Client: What is the target, and where does the binder sit on it?

Consultant: It is the UPF0159 protein Ta1429 from Thermoplasma acidophilum. The site is mostly helical, with a short stretch of strand and loop near the start of the chain. Every structure and outcome discussed here is a prediction, with no binding measurement behind it.

Client: The target sequence is: EKVRLIKYSNEREEMQKVLALLMYPFAEDASGIISRIKAMELSEASAILERIRDLRKNRRMKVGRPFEAVNYVFEVTTNYGAFRDLQRHRFLSIVRKPLTVSYGFDVPPIIAKMPDLSEEYAEAMKDAERVYRIIKERYGAWIAQYAVPFAYRYPVVFTTNLAEATYFIELRSTPQAHFDLRDIAIRMYNEIKSVHPSLAGIIKFV

The starting binder is a nanobody of 122 residues: QVQLVESGGALVQPGGSLRLSCAASGFTFDEYKMRWYRQAPGKEREWVATISYEGTSAAYEDSVKGRFTISRDDARNTVYLQMNSLKPEDTAVYYCAKEGDYVKGSFEFDSWGQGTQVTVSS

Backbone model:
Amino acid sequence: EKVRLIKYSNEREEMQKVLALLMYPFAEDASGIISRIKAMELSEASAILERIRDLRKNRRMKVGRPFEAVNYVFEVTTNYGAFRDLQRHRFLSIVRKPLTVSYGFDVPPIIAKMPDLSEEYAEAMKDAERVYRIIKERYGAWIAQYAVPFAYRYPVVFTTNLAEATYFIELRSTPQAHFDLRDIAIRMYNEIKSVHPSLAGIIKFV
Amino acid sequence: QVQLVESGGALVQPGGSLRLSCAASGFTFDEYKMRWYRQAPGKEREWVATISYEGTSAAYEDSVKGRFTISRDDARNTVYLQMNSLKPEDTAVYYCAKEGDYVKGSFEFDSWGQGTQVTVSS
Repeated sequence: EKVRLIKYSNEREEMQKVLALLMYPFAEDASGIISRIKAMELSEASAILERIRDLRKNRRMKVGRPFEAVNYVFEVTTNYGAFRDLQRHRFLSIVRKPLTVSYGFDVPPIIAKMPDLSEEYAEAMKDAERVYRIIKERYGAWIAQYAVPFAYRYPVVFTTNLAEATYFIELRSTPQAHFDLRDIAIRMYNEIKSVHPSLAGIIKFV
Repeated sequence: QVQLVESGGALVQPGGSLRLSCAASGFTFDEYKMRWYRQAPGKEREWVATISYEGTSAAYEDSVKGRFTISRDDARNTVYLQMNSLKPEDTAVYYCAKEGDYVKGSFEFDSWGQGTQVTVSS
């Protein structure tokens, strides 16, 4: 699976937390806000979030700091080039496995459209894999990593939040985005929708 | 234990409609989100729809939005997928899933049914 949502929190609890943070600057008493929000029907909470969504007129209008309170952990298996682009976004922590030939490689779309070139590309990748194995046997896996082409995949675990995820998804889901990043963005969007149908509504410009 | 039994899969023509059902038992039904997934031959399983435990919020994969409707009947412990304007690309095995338990700040894996086959062809 190219994008996997490993960890997410209970949506009702996250919605309550976001609403509490949104309302706190206007309240005299924090416990009064918490009581009111706990008594709130989920449909009412969802309606408030929908209103906030509607106030965002374009993708440059950020969702706001209260949405930073909703956290996700994703595992993404992608080539090194795409991973470097992912690193430009603010992820809270990143864990990755060493580079290896075990997860296969990606063929760029322009090469994939040309069967003869695609075959040559695959043969070049297999040649690199052969060199990797020779170096690994003689000098160990750490040194052998230098023989792994950027097209090879490896899994990376990210922690992010809903505010940052919204920015990433809205930026990279456009047709003009690099294909690898666009695919990851759309898959992350679907993962969030699948577990947080109400909160995912804040992600507007997809 | 948790049991999810999907039914209602059939062969239908493009443009047709179908309603899938998933009978659930072995857990407190109204405490969990329910989902539908599908898997076409040779493809990865893909998420289709999710409904909140109280039934008021639902989300859909973009290709089915506006055509499919997820709903739940807590009195019957059943989740439904109403599928309208069916297309050949909707051909797949459809799986009902129960959201996993929320333990120590994270969700366990979903529980799955055995699936029901939907085939859309002329």

Numbering is sequential along each chain, with no antibody scheme. What does E99→T, in the binder's CDR3, do?

Consultant: It scores far below the starting design. Binder E99 hydrogen-bonds to target Y8, whereas with threonine the nanobody has no reliable predicted placement. Threonine is shorter and uncharged, so it probably cannot replace a carboxylate reaching out to the tyrosine. E99 stays.

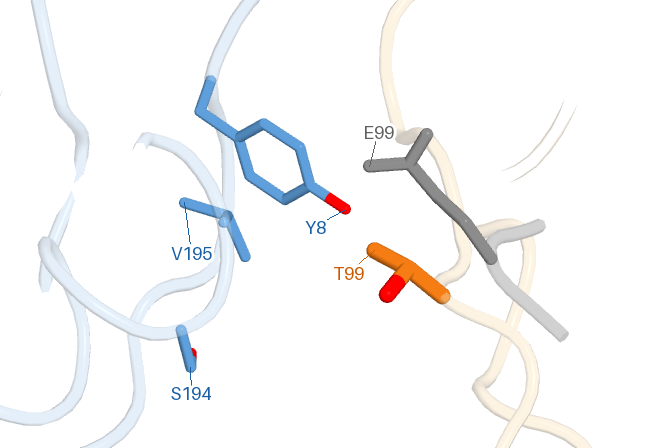
The binder change E99→T, with the old side chain gray, the new one orange, and target Y8, S194 and V195 blue. Here and below, any dashes link polar atoms that lie close in one sampled model; the text counts only contacts that most of the models share.

Client: How does F107→H, also in CDR3, fare?

Consultant: Predicted affinity is lower than for the start. Binder F107 lies against the target loop of Y8, S9 and N10. Histidine rests on target I6, K7 and Y8 instead, and binder Y102 loses its contact with target N10. The smaller, more polar ring seems to hold the loop less well, and contacts gained elsewhere do not compensate. The change is dropped.

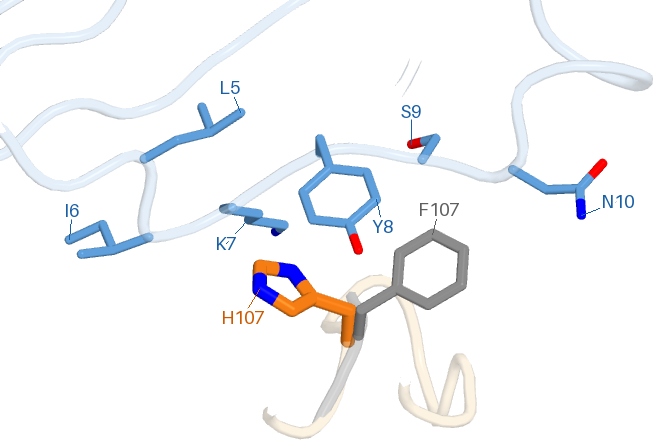
Binder F107→H, shown with target residues L5 through N10.

Client: And F107→W?

Consultant: That is predicted to impair binding severely compared with the start. Phenylalanine's fit against the target loop gives way to a complex that cannot be modelled with confidence. Tryptophan's double ring may be too bulky here. The start remains the running best.

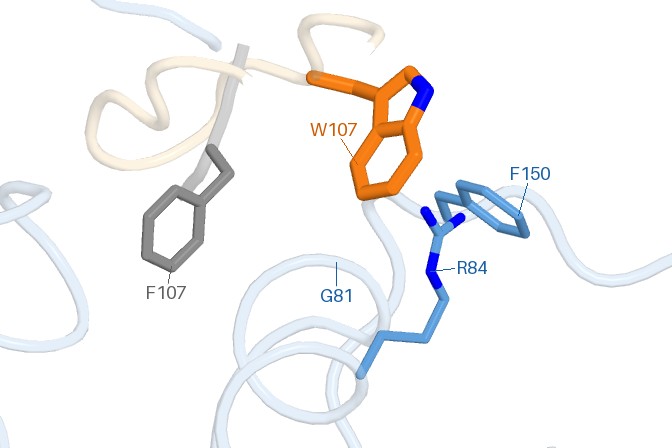
Binder F107→W, with the two binders superimposed and target G81, R84 and F150 drawn.

Client: What about F107→Y?

Consultant: This variant scores above the start and becomes the running best. Tyrosine keeps phenylalanine's packing against target Y8, S9 and N10 and adds a hydrogen bond to N10. The likely advantage is a ring of the same shape carrying a hydroxyl, which suits a loop rich in polar groups.

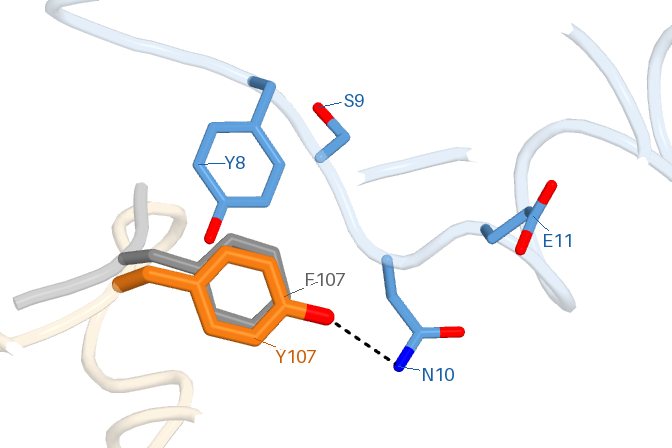
Binder F107→Y beside target Y8, S9, N10 and E11.

Client: With Y107 in place, what happens with R35→E in CDR1?

Consultant: Predicted affinity is far lower, so R35 is kept. The binder's arginine donates a hydrogen bond to the backbone of target S194, in a helix, and the glutamate variant yields no dependable model of the complex. Glutamate is shorter, oppositely charged and unable to donate that bond, which plausibly makes it a poor partner for a backbone carbonyl.

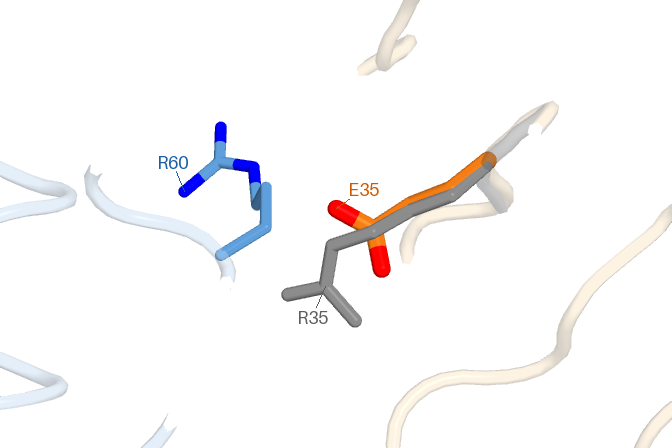
Binder R35→E, with the two binders overlaid and target R60 drawn.

Client: How does A59→S in CDR2 compare?

Consultant: It is expected to reduce affinity sharply against the running best. Binder A59 nestles against target K193 and P197, but with serine the binding arrangement becomes uncertain. A methyl group suits the proline ring and the lysine's hydrocarbon stem, while a hydroxyl there may be buried without a partner. Alanine stays.

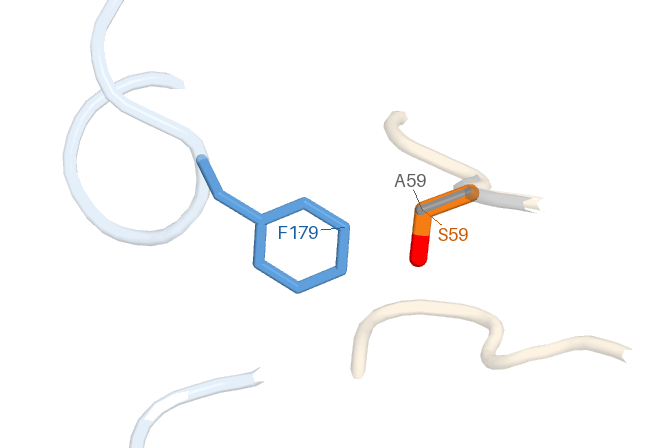
Binder A59→S in an overlay of the two binders, with target F179.

Client: And its neighbour, A58→L?

Consultant: Leucine is predicted to improve binding, and it joins Y107 in the running best. Both the old and new side chains only graze target P197, although binder S57 now packs against that proline. Leucine may help settle CDR2, but its own contacts do not explain the gain.

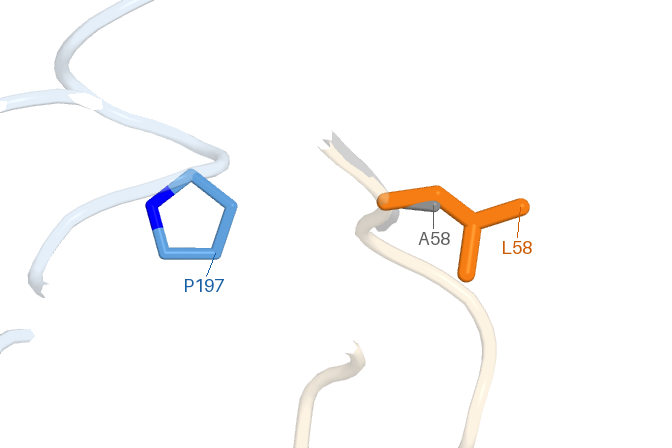
Binder A58→L near target P197.

Client: Back in CDR3, what does Y107→V do?

Consultant: It scores about level with the running best, which keeps Y107. Valine gives up the packing and hydrogen bond with target N10, still touches Y8 and S9, and forms a backbone-to-backbone hydrogen bond with Y8. Binder E99 also gains packing against target Y8, and binder Y102 a hydrogen bond to target E13. These may offset the loss, so an aromatic ring does not appear essential.

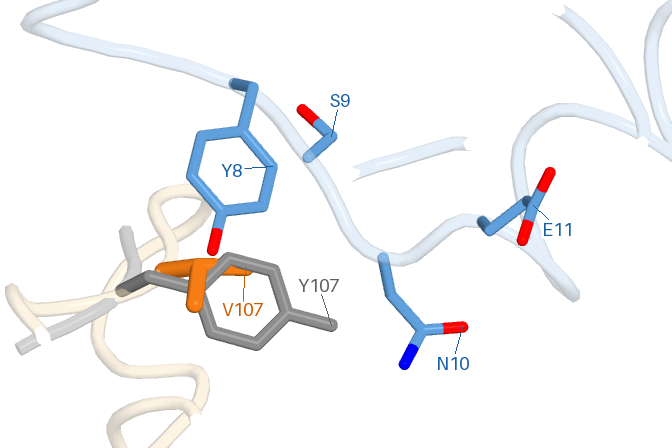
Binder Y107→V alongside target Y8, S9, N10 and E11.

Client: What is the effect of T56→N in CDR2?

Consultant: Predicted affinity is essentially unchanged, and T56 stays. The binder's threonine rests on target S43, while asparagine only brushes target L42 and S43. Among the shifts nearby, binder E54 gains a salt bridge to target R12 but also approaches the like-charged target E41, and binder S57 trades packing on target P197 for a hydrogen bond to the backbone of S198. Gains and losses may cancel.

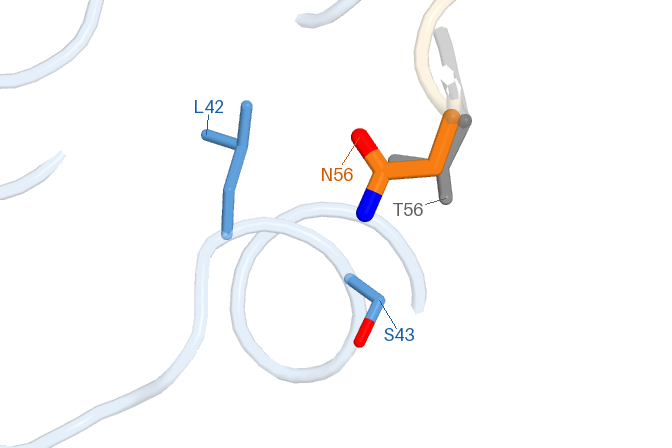
Binder T56→N with target L42 and S43.

Client: And T56→S?

Consultant: The variant scores about the same as the running best and is not carried forward. Serine keeps threonine's contact with target S43 and adds a hydrogen bond to its backbone, while binder S57 makes the same trade as before. An extra hydrogen bond need not help, perhaps because it only replaces one to water.

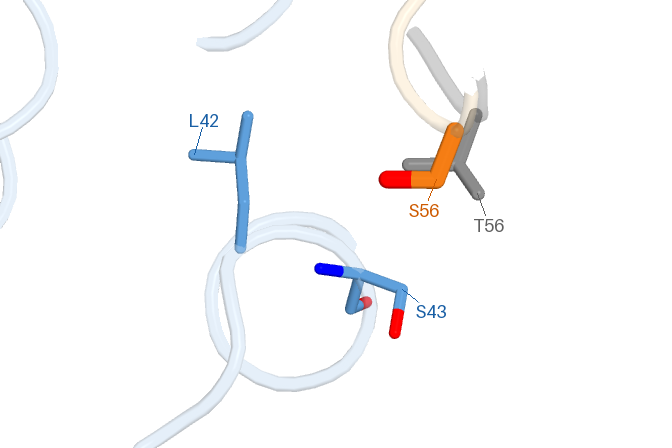
Binder T56→S with target L42 and S43.

Client: What about T56→G?

Consultant: Glycine is expected to enhance affinity slightly, and it enters the running best. The packing against target S43 goes, leaving glancing contacts with target L42 and S46, while binder S57 gains packing against target S198. Removing the side chain may let the loop sit more comfortably. Taken with the asparagine and serine variants, this suggests that contact with S43 matters little.

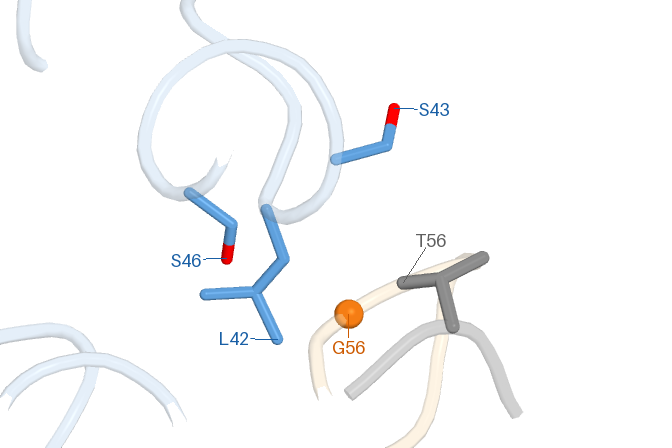
Binder T56→G near target L42, S43 and S46.

Client: How does A59→Y fare on that background?

Consultant: It scores far below the running best, so A59 remains. Alanine's snug contact with target K193 and P197 is replaced by no trustworthy arrangement at all. Tyrosine is probably too large for the space. Since serine also fares badly, the position seems to need a side chain that is both small and nonpolar.

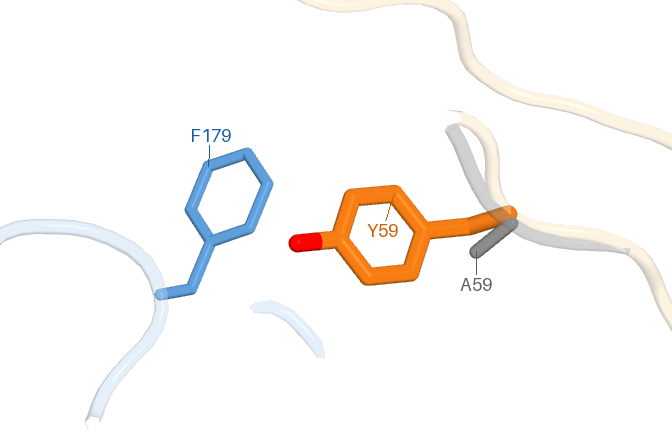
Binder A59→Y, with the two binders superimposed and target F179 drawn.

Client: What does K33→I in CDR1 do?

Consultant: It is predicted to impair binding, and the running best keeps K33. The binder's lysine lies against target E11 and P197 and forms a salt bridge with E11. Isoleucine hardly reaches target E11 and V195. Losing both charge and length probably outweighs the new contacts between binder E44 and target E1, and between binder Y53 and target R12.

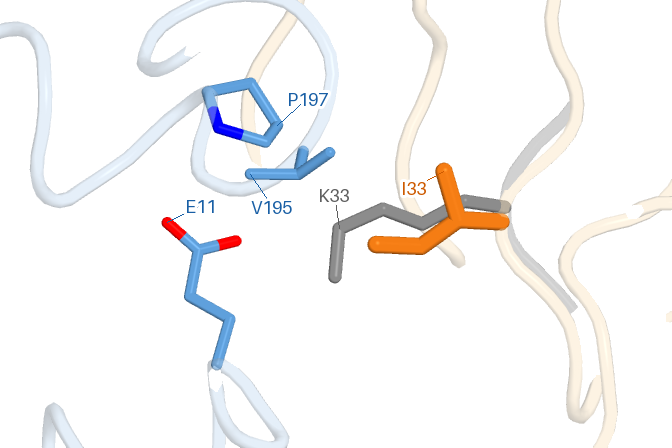
Binder K33→I with target E11, V195 and P197.

Client: And Y53→K in CDR2?

Consultant: Predicted affinity holds about steady, so Y53 stays. The binder's tyrosine leans on target L42, whereas lysine finds no lasting partner. Binder K33 and Y102 gain hydrogen bonds to the target backbone at V195 and N10 respectively, while some packing by binder K33 and S57 is lost. The contact with L42 appears dispensable.

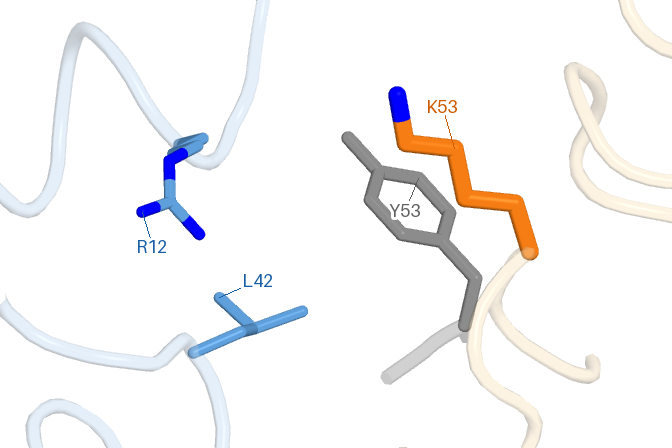
Binder Y53→K with target R12 and L42.

Client: Which design is best overall?

Consultant: The one combining T56→G, A58→L and F107→Y. It scores far above the start, and its interface is predicted with confidence. Its sequence is: QVQLVESGGALVQPGGSLRLSCAASGFTFDEYKMRWYRQAPGKEREWVATISYEGGSLAYEDSVKGRFTISRDDARNTVYLQMNSLKPEDTAVYYCAKEGDYVKGSYEFDSWGQGTQVTVSS

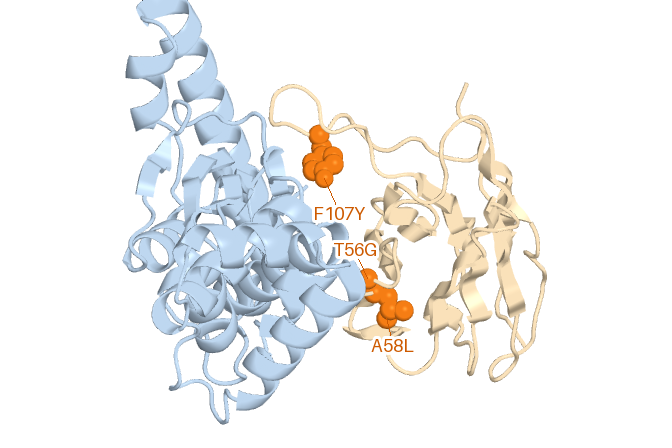
The whole final complex, with the target pale blue, the binder pale orange, and the changes T56→G, A58→L and F107→Y as orange spheres.

Client: So what does this target want from a binder?

Consultant: The predictions favor holding two patches together. On the target's helical surface from N190 to S198, they favor binder R35 as a long hydrogen-bond donor to the backbone and A59 as a small nonpolar contact. Binder W47, T50, S57, Y60 and D62 also meet this surface, though no variant tests them. Along target Y8 to E11, they favor binder E99 for its hydrogen bond, K33 for its salt bridge, and tyrosine at 107, with valine doing about as well.

In the binder's CDR2, leucine is preferred to alanine at 58, glycine has a slight edge at the tolerant position 56, and 53 accepts tyrosine or lysine. The predictions argue against reversing the charge at 35, swapping K33 or E99 for a shorter neutral residue, adding a hydroxyl or bulk at 59, and placing histidine or tryptophan at 107.